# Reading a nanobody interface, mutation by mutation

The starting design is a 117-residue nanobody (VHH) modelled against a helical surface of its target, a GntR family transcriptional regulator from Gammaproteobacteria. Every structure and binding outcome here comes from prediction rather than measurement.

Target sequence: MSAVPLPVDTDRPLAEQIRRALSDEILGGALPPGTRLDEIALARRFDVSRTPVREALREMASAGLVEHQHRRGVFVIEIPDQRLAEMFEYAAEMEAVCARMAAVKMTRAEREELLAVHLDSHVHVVNEDVDAYDAANLRFHERLFSGCHNSYLFEAAMAARSRVLAYRRVQFTVGDRLSTSFAEHSGIVMAIVRGESEHAAEQIRDHVLSAHRTSQNYLGRRAPREEDDQSSQVS

Starting design: QLQLVESGGGLVQAGGSLRLSCTASGSIDTAGWFRQGPGKEREFVASIPRDGPFIYYVDSVKGRFTISRDNAKNTLYLQMNSLKSEDTAVYYCAALTEGGGKVYFHWGKGTRVTVSS

The two are predicted to dock like this:
Amino acid sequence: MSAVPLPVDTDRPLAEQIRRALSDEILGGALPPGTRLDEIALARRFDVSRTPVREALREMASAGLVEHQHRRGVFVIEIPDQRLAEMFEYAAEMEAVCARMAAVKMTRAEREELLAVHLDSHVHVVNEDVDAYDAANLRFHERLFSGCHNSYLFEAAMAARSRVLAYRRVQFTVGDRLSTSFAEHSGIVMAIVRGESEHAAEQIRDHVLSAHRTSQNYLGRRAPREEDDQSSQVS
Amino acid sequence: QLQLVESGGGLVQAGGSLRLSCTASGSIDTAGWFRQGPGKEREFVASIPRDGPFIYYVDSVKGRFTISRDNAKNTLYLQMNSLKSEDTAVYYCAALTEGGGKVYFHWGKGTRVTVSS
């Protein structure tokens, strides 16, 4: 593995852990739209101060999962399909820029480490371990984005990914998504190792858009479609 | 469907050597070896690209194991020297292939290596 290991999941910042838990509950249906989220009550529930709770809620607002209503608090919302599509499109393009640059700018050691991190994650696919794969997936993308060797692009891509992360996580519960995601990463890694910058960009863009389609299938199966969706079927 | 067949496993005394082979039924891209010891989860051992210099080894085998390949024969090798009892495991060949714009991961059936003290 790398000389500077990625953080262990149990050591994630408190705000990130809170955001992940609440986002999963919202997208899983346990916290329906209109639910009020109380900072004090959440701080008690998670046994933390209010600061990480406030941070988590702020990030969830930028992801379209909640909204602040002046003097009324924070409420769960449902983001329109078009806004979600735009968020994924933005993430896809930011990640593609990073992959294009990584294919050119990664050092030999960085390419070796990316390939090793990727191959090592396959045991989580075999074990059908969604949580371990999700953690490995985060480390994979962080390593890929750092390979562009431009801190502004790294930060922009990480922010874009963070905004859609909750939606991308729910995809892993759908069908063969773990194995499909691993296969898509294999294509990205191969393009990067070979120095194929435009192909790497295409592969990661398609990967992000595939994640969007899979997450929409999950969300569509949970709730009725709106009238402005002309789909003839609801599954 | 791509098949990967390992051979060369067996019983060996500590300090000894074995050479594992893996023959693929078709062309393969990046390939590698994994192993699963008694009561342990499967772990990555080494990988080698089709072409180029990006060979990787897990720290526990560096300097003792050498991965290589013969692309004309679609065959992958693992030379294991200075074997230790903790190297006892079932060794699996694995490979990536490309088809239809996708990359596929394939496993072999495994070959058993037992290192006696």

Residues are numbered sequentially along each chain, not by an antibody scheme.

At one end of the site, the binder's P53 lies against the target's R108 and forms a backbone hydrogen bond with it, while binder F54 rests among target R108, R111, E112 and V193. Binder T30, Y56, F44 and R42 follow a target helix, meeting L115, A116, L119 and V123 respectively. Binder F105 touches target H122 and F182, and binder W107 touches H122 and V126.

On another target helix, S186 and M190 meet the binder's L96, and S186 and G187 meet its V103. The acidic binder residues D29 and E98 both form salt bridges with target R194, and D29 also leans on M190.

Each trial mutates the running best, initially this design, and is compared with it.

## Trial 1: D29V and V103N

Basically, D29V together with V103N pushes predicted binding sharply downward. The variant cannot be placed reliably on the target, so there are no new contacts to read. Valine lacks the charge that paired D29 with target R194, and asparagine puts a polar amide where V103 lay against target S186 and G187. Either could be costly, and this trial cannot separate them. The starting design stays.

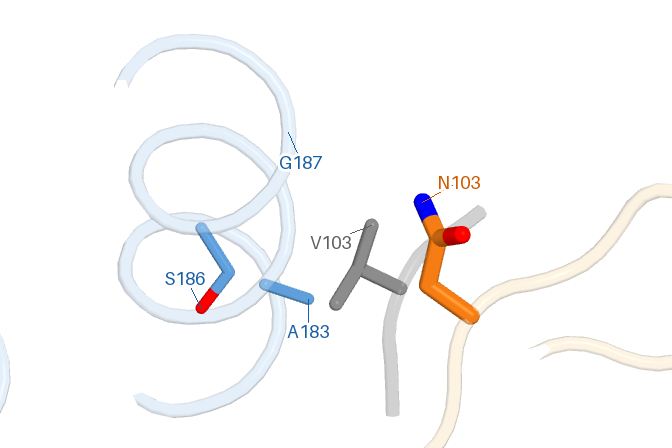
V103N overlaid on the earlier design's pose, with the old side chain in gray, the new one in orange, and target A183, S186 and G187 in blue. These views use one predicted model apiece and draw its polar contacts as dashes; some don't hold up in repeat predictions, and the text doesn't count them.

## Trial 2: V103D

According to the prediction, V103D makes the binder far worse at holding the target. No dependable pose emerges. Valine sat against target S186 and G187, where the glycine leaves the helix backbone exposed. An aspartate there would probably have to shed water with no positive partner to compensate. Valine is retained.

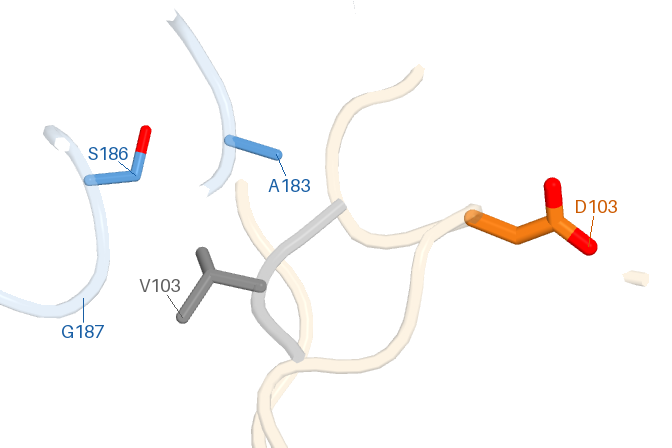
V103D overlaid on the earlier design's pose, beside target A183, S186 and G187.

## Trial 3: E98Y

If you make E98Y in this binder, predicted binding to the target goes down steeply. Glutamate formed a salt bridge with target R194, whereas the tyrosine variant has no convincing placement. A bulky, neutral ring cannot reproduce that charge pairing, which plausibly explains the loss. The mutation is dropped.

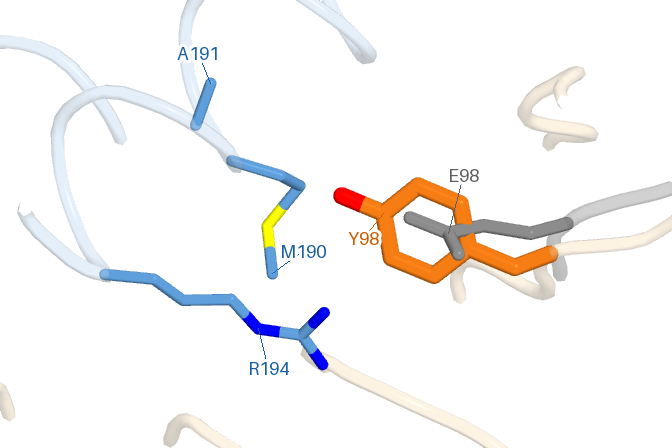
E98Y with target M190, A191 and R194.

## Trial 4: F105N

The computed verdict on F105N is that it seems to hurt binding badly. Phenylalanine lay against the rings of target H122 and F182, and with asparagine the binder's position becomes uncertain. A small polar amide is probably a poor substitute for a broad nonpolar face in this aromatic patch. The starting design remains the running best.

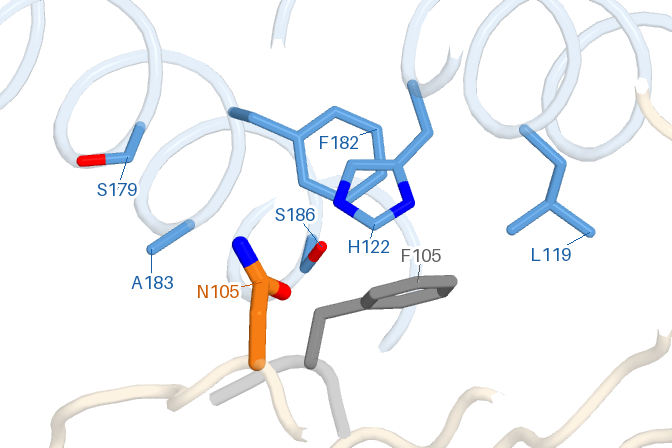
F105N among target residues including L119, H122 and F182.

## Trial 5: T30I

The T30I mutant is predicted to bind the target more avidly than the running best. Both side chains touch target L115, but isoleucine replaces threonine's hydroxyl with extra hydrocarbon, which likely suits a leucine neighbor better. Elsewhere, binder Y56 gains contact with target E112, and binder W107 loses contact with target V126. T30I is carried forward.

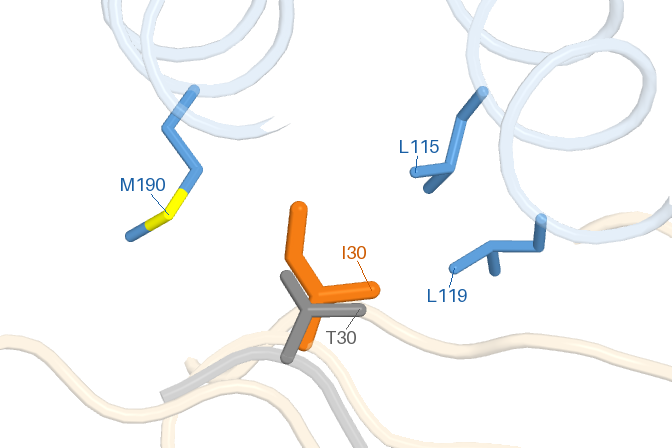
T30I with target L115, L119 and M190.

## Trial 6: V103N

With V103N, this time on its own, modelled binding suffers. In the running best, valine reaches target M190 as well as S186 and G187, but asparagine makes no consistent contact with the target. Binder D29 also loses its contact with M190, while binder R42 picks up target V123. Like V103D, this suggests that the spot prefers a nonpolar side chain, even though a serine lines it. Valine stays.

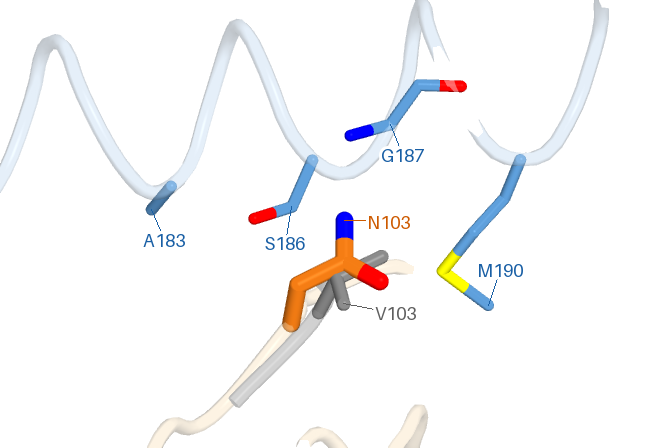
V103N with target A183, S186, G187 and M190.

## Trial 7: F105L

In short, F105L pushes predicted binding downward. Leucine still touches target H122 and F182, so the contact partners alone do not explain the drop. A flat aromatic ring may cover those residues more fully than a smaller, branched chain can. Phenylalanine is kept.

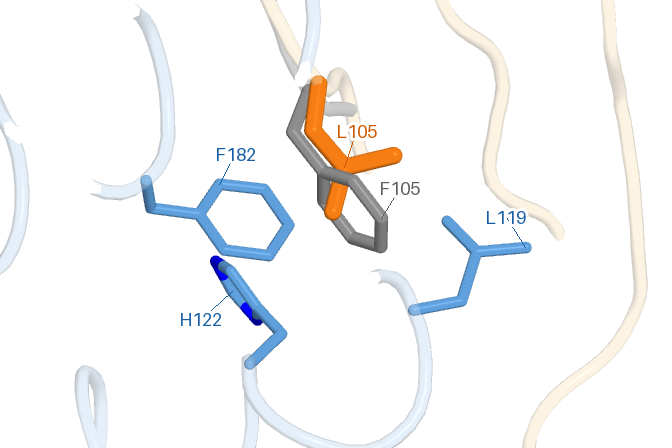
F105L with target L119, H122 and F182.

## Trial 8: D29W

The prediction is that D29W makes the binder much worse at holding the target. Tryptophan keeps the contact with target M190 but gives up the salt bridge to R194. Binder L96 trades target M190 for L119, and binder W107 regains target V126. The added bulk apparently cannot repay the lost charge pair, and it may disturb nearby packing. Aspartate remains.

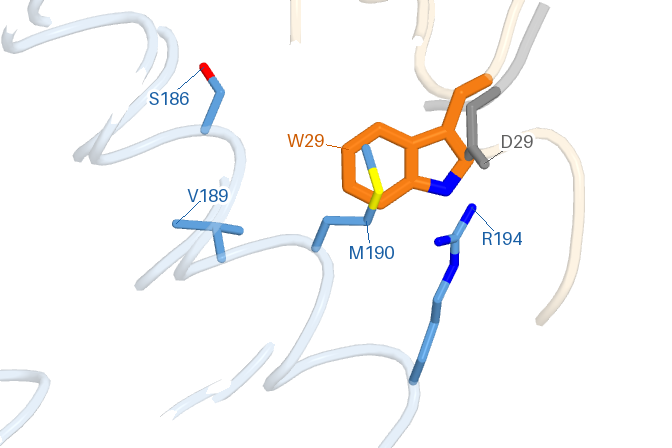
D29W with target S186, V189, M190 and R194.

## Trial 9: I55K and V103P

If you make I55K and V103P together, computed binding goes down. Isoleucine only grazed target E112, whereas K55 forms a backbone hydrogen bond with it. At binder position 103, proline keeps target S186 and adds A183 but lets go of G187 and M190. That shift may outweigh the new hydrogen bond, though neither mutation can be blamed alone. Neither is carried forward.

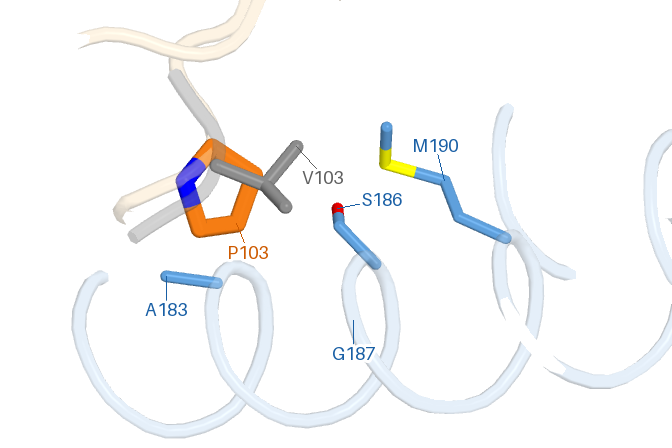
V103P with target A183, S186, G187 and M190.

## Trial 10: F54N

The modelled reading of F54N is that it seems to hurt binding. Phenylalanine touched target R108, R111, E112 and V193, and asparagine retains only E112. Binder Y56 also loses its own contact with E112. Arginine and glutamate have hydrocarbon stems beneath their charged tips, and with V193 these probably form a nonpolar seat that asparagine fills poorly. The running best is unchanged.

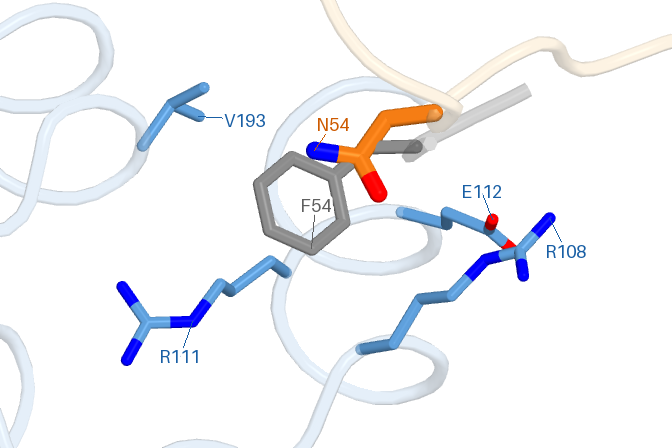
F54N with target R108, R111, E112 and V193.

## Trial 11: F105A

The F105A mutant is expected to bind the target far less avidly than the running best. Alanine removes the ring that met target H122 and F182, and the model no longer settles on a trustworthy pose. Leucine's milder loss suggests that nonpolar bulk does part of the job here, with phenylalanine doing it best among the residues tried. F105 stays.

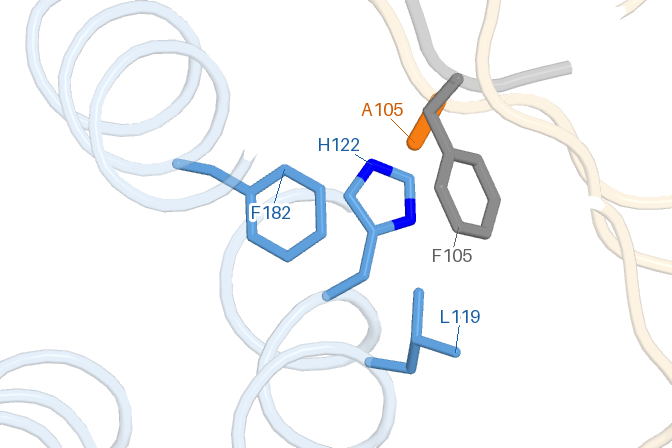
F105A with target L119, H122 and F182.

## Trial 12: E98W

As for E98W, predicted binding suffers heavily. In the running best, glutamate both rests against target M190 and pairs with R194. The tryptophan variant cannot be positioned with any certainty. As with tyrosine, a large aromatic side chain seems unable to stand in for the negative charge, though poor fit could also contribute. Glutamate is retained.

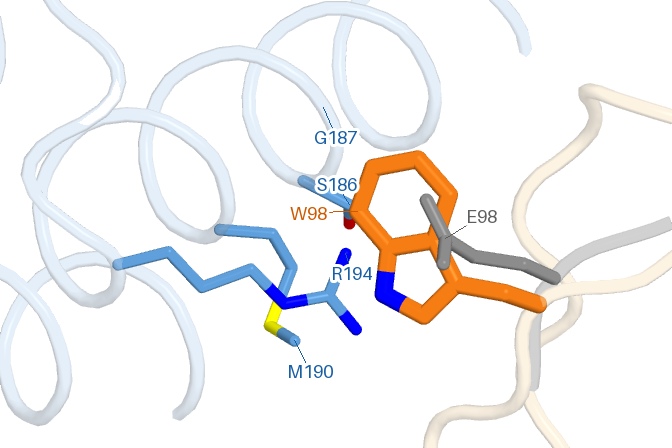
E98W with target S186, G187, M190 and R194.

## Trial 13: P53D

Put simply, P53D pushes predicted binding upward. Proline lay against target R108 and made a backbone hydrogen bond to it, and aspartate replaces these with a salt bridge. Binder P49 also gains contact with target V193, while binder E41 loses a hydrogen bond to target N127. A negative charge near the arginine is a plausible source of the gain, and removing proline may also let the loop settle differently. P53D joins T30I in the running best.

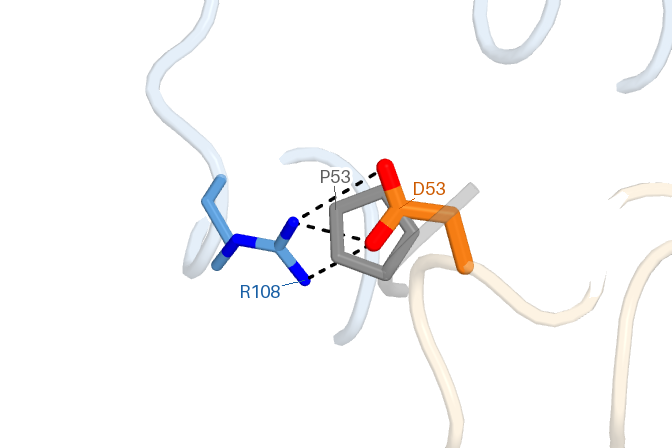
P53D with target R108.

## Trial 14: I55H

According to the model, I55H makes the binder worse at holding the target. Isoleucine only brushed target E112, and histidine finds no lasting contact. More telling changes occur nearby, where binder D53 loses its salt bridge to target R108 and binder P49 parts from target V193. Position 55 may therefore matter through the shape of its loop, despite little direct contact. Isoleucine stays.

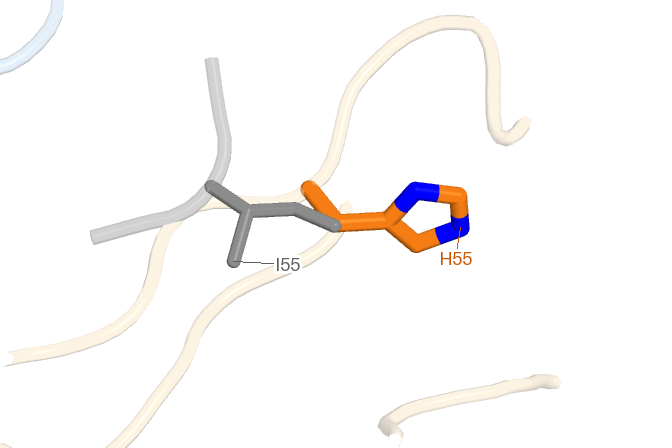
I55H, with no target residue near enough to be drawn.

## Trial 15: L96V

If you make L96V in this binder, modelled binding to the target goes down. Leucine sat firmly against target S186 and M190, which the shorter valine scarcely reaches. Binder I30 and S47 gain contacts with target L119 and L115 respectively, but binder R50 comes close to target R194, another positive charge. Lost reach and possible repulsion could both contribute. Leucine is kept.

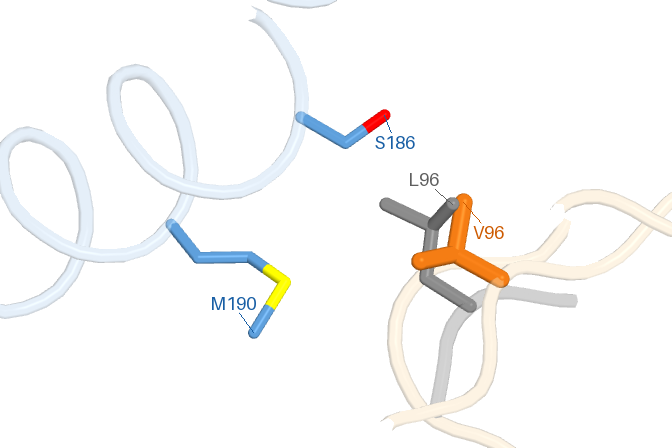
L96V with target S186 and M190.

## Trial 16: P49N and F54L

The computed verdict on P49N with F54L is that the pair seems to help binding. Proline lay against target L115 and V193, which asparagine touches only lightly. Leucine keeps phenylalanine's target partners, R108, R111, E112 and V193, so that seat does not appear to require a ring.

Elsewhere, binder I30 gains target L119, binder F34 gains target D120, and binder D53 exchanges its salt bridge with R108 for a backbone hydrogen bond. The local contacts do not explain the gain, which may reflect a better fit across the interface. Neither mutation can be credited alone, and both are carried forward.

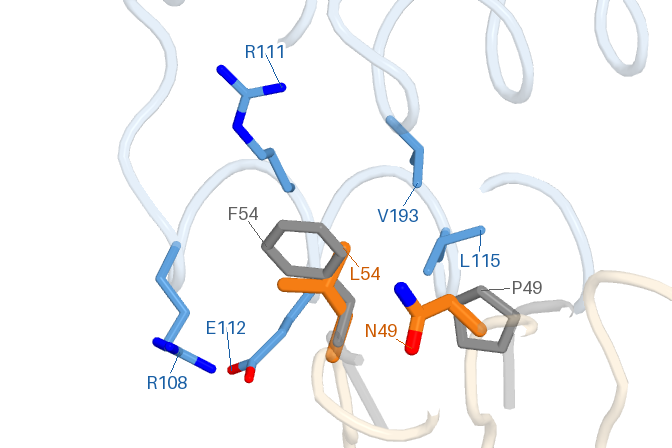
P49N and F54L with target R108, R111, E112, L115 and V193.

## The final design

The best design overall carries T30I, P49N, P53D and F54L. Its predicted binding ranks far above that of the starting design, and its interface is modelled with confidence.

Final sequence: QLQLVESGGGLVQAGGSLRLSCTASGSIDIAGWFRQGPGKEREFVASINRDGDLIYYVDSVKGRFTISRDNAKNTLYLQMNSLKSEDTAVYYCAALTEGGGKVYFHWGKGTRVTVSS

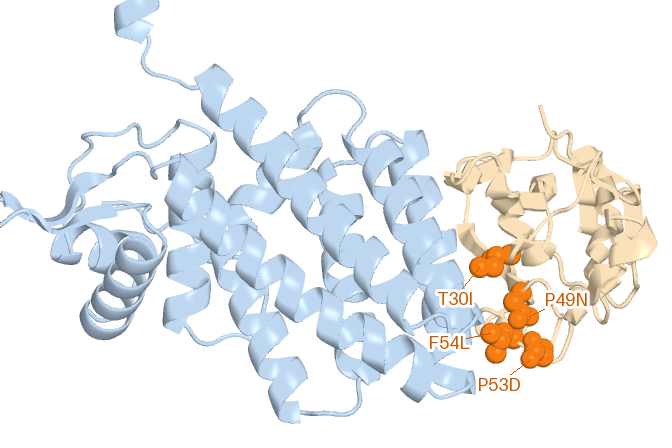
The whole final complex, with the target in pale blue, the binder in pale orange and the side chains that differ from the start as orange spheres.

## What this target wants from a binder

The predictions favor acidic side chains at binder positions 29 and 98, both paired with target R194. They also favor nonpolar side chains of suitable shape: phenylalanine at 105 against target H122 and F182, leucine at 96 and valine at 103 against target S186 and M190, and isoleucine at 30 against target L115 and L119. Binder F34, R42, F44, Y56 and W107 extend the final interface, though no trial tests them.

Near target R108, the predictions favor aspartate over proline at binder position 53, even though its salt bridge is absent from the final model. They prefer a sizeable nonpolar residue at 54, with leucine tested only alongside N49, and isoleucine over histidine at 55.

The changes to avoid, on these predictions, are aromatics in place of the acids at 29 and 98, polar or charged residues at 103, asparagine at 54, and smaller side chains at 96 and 105.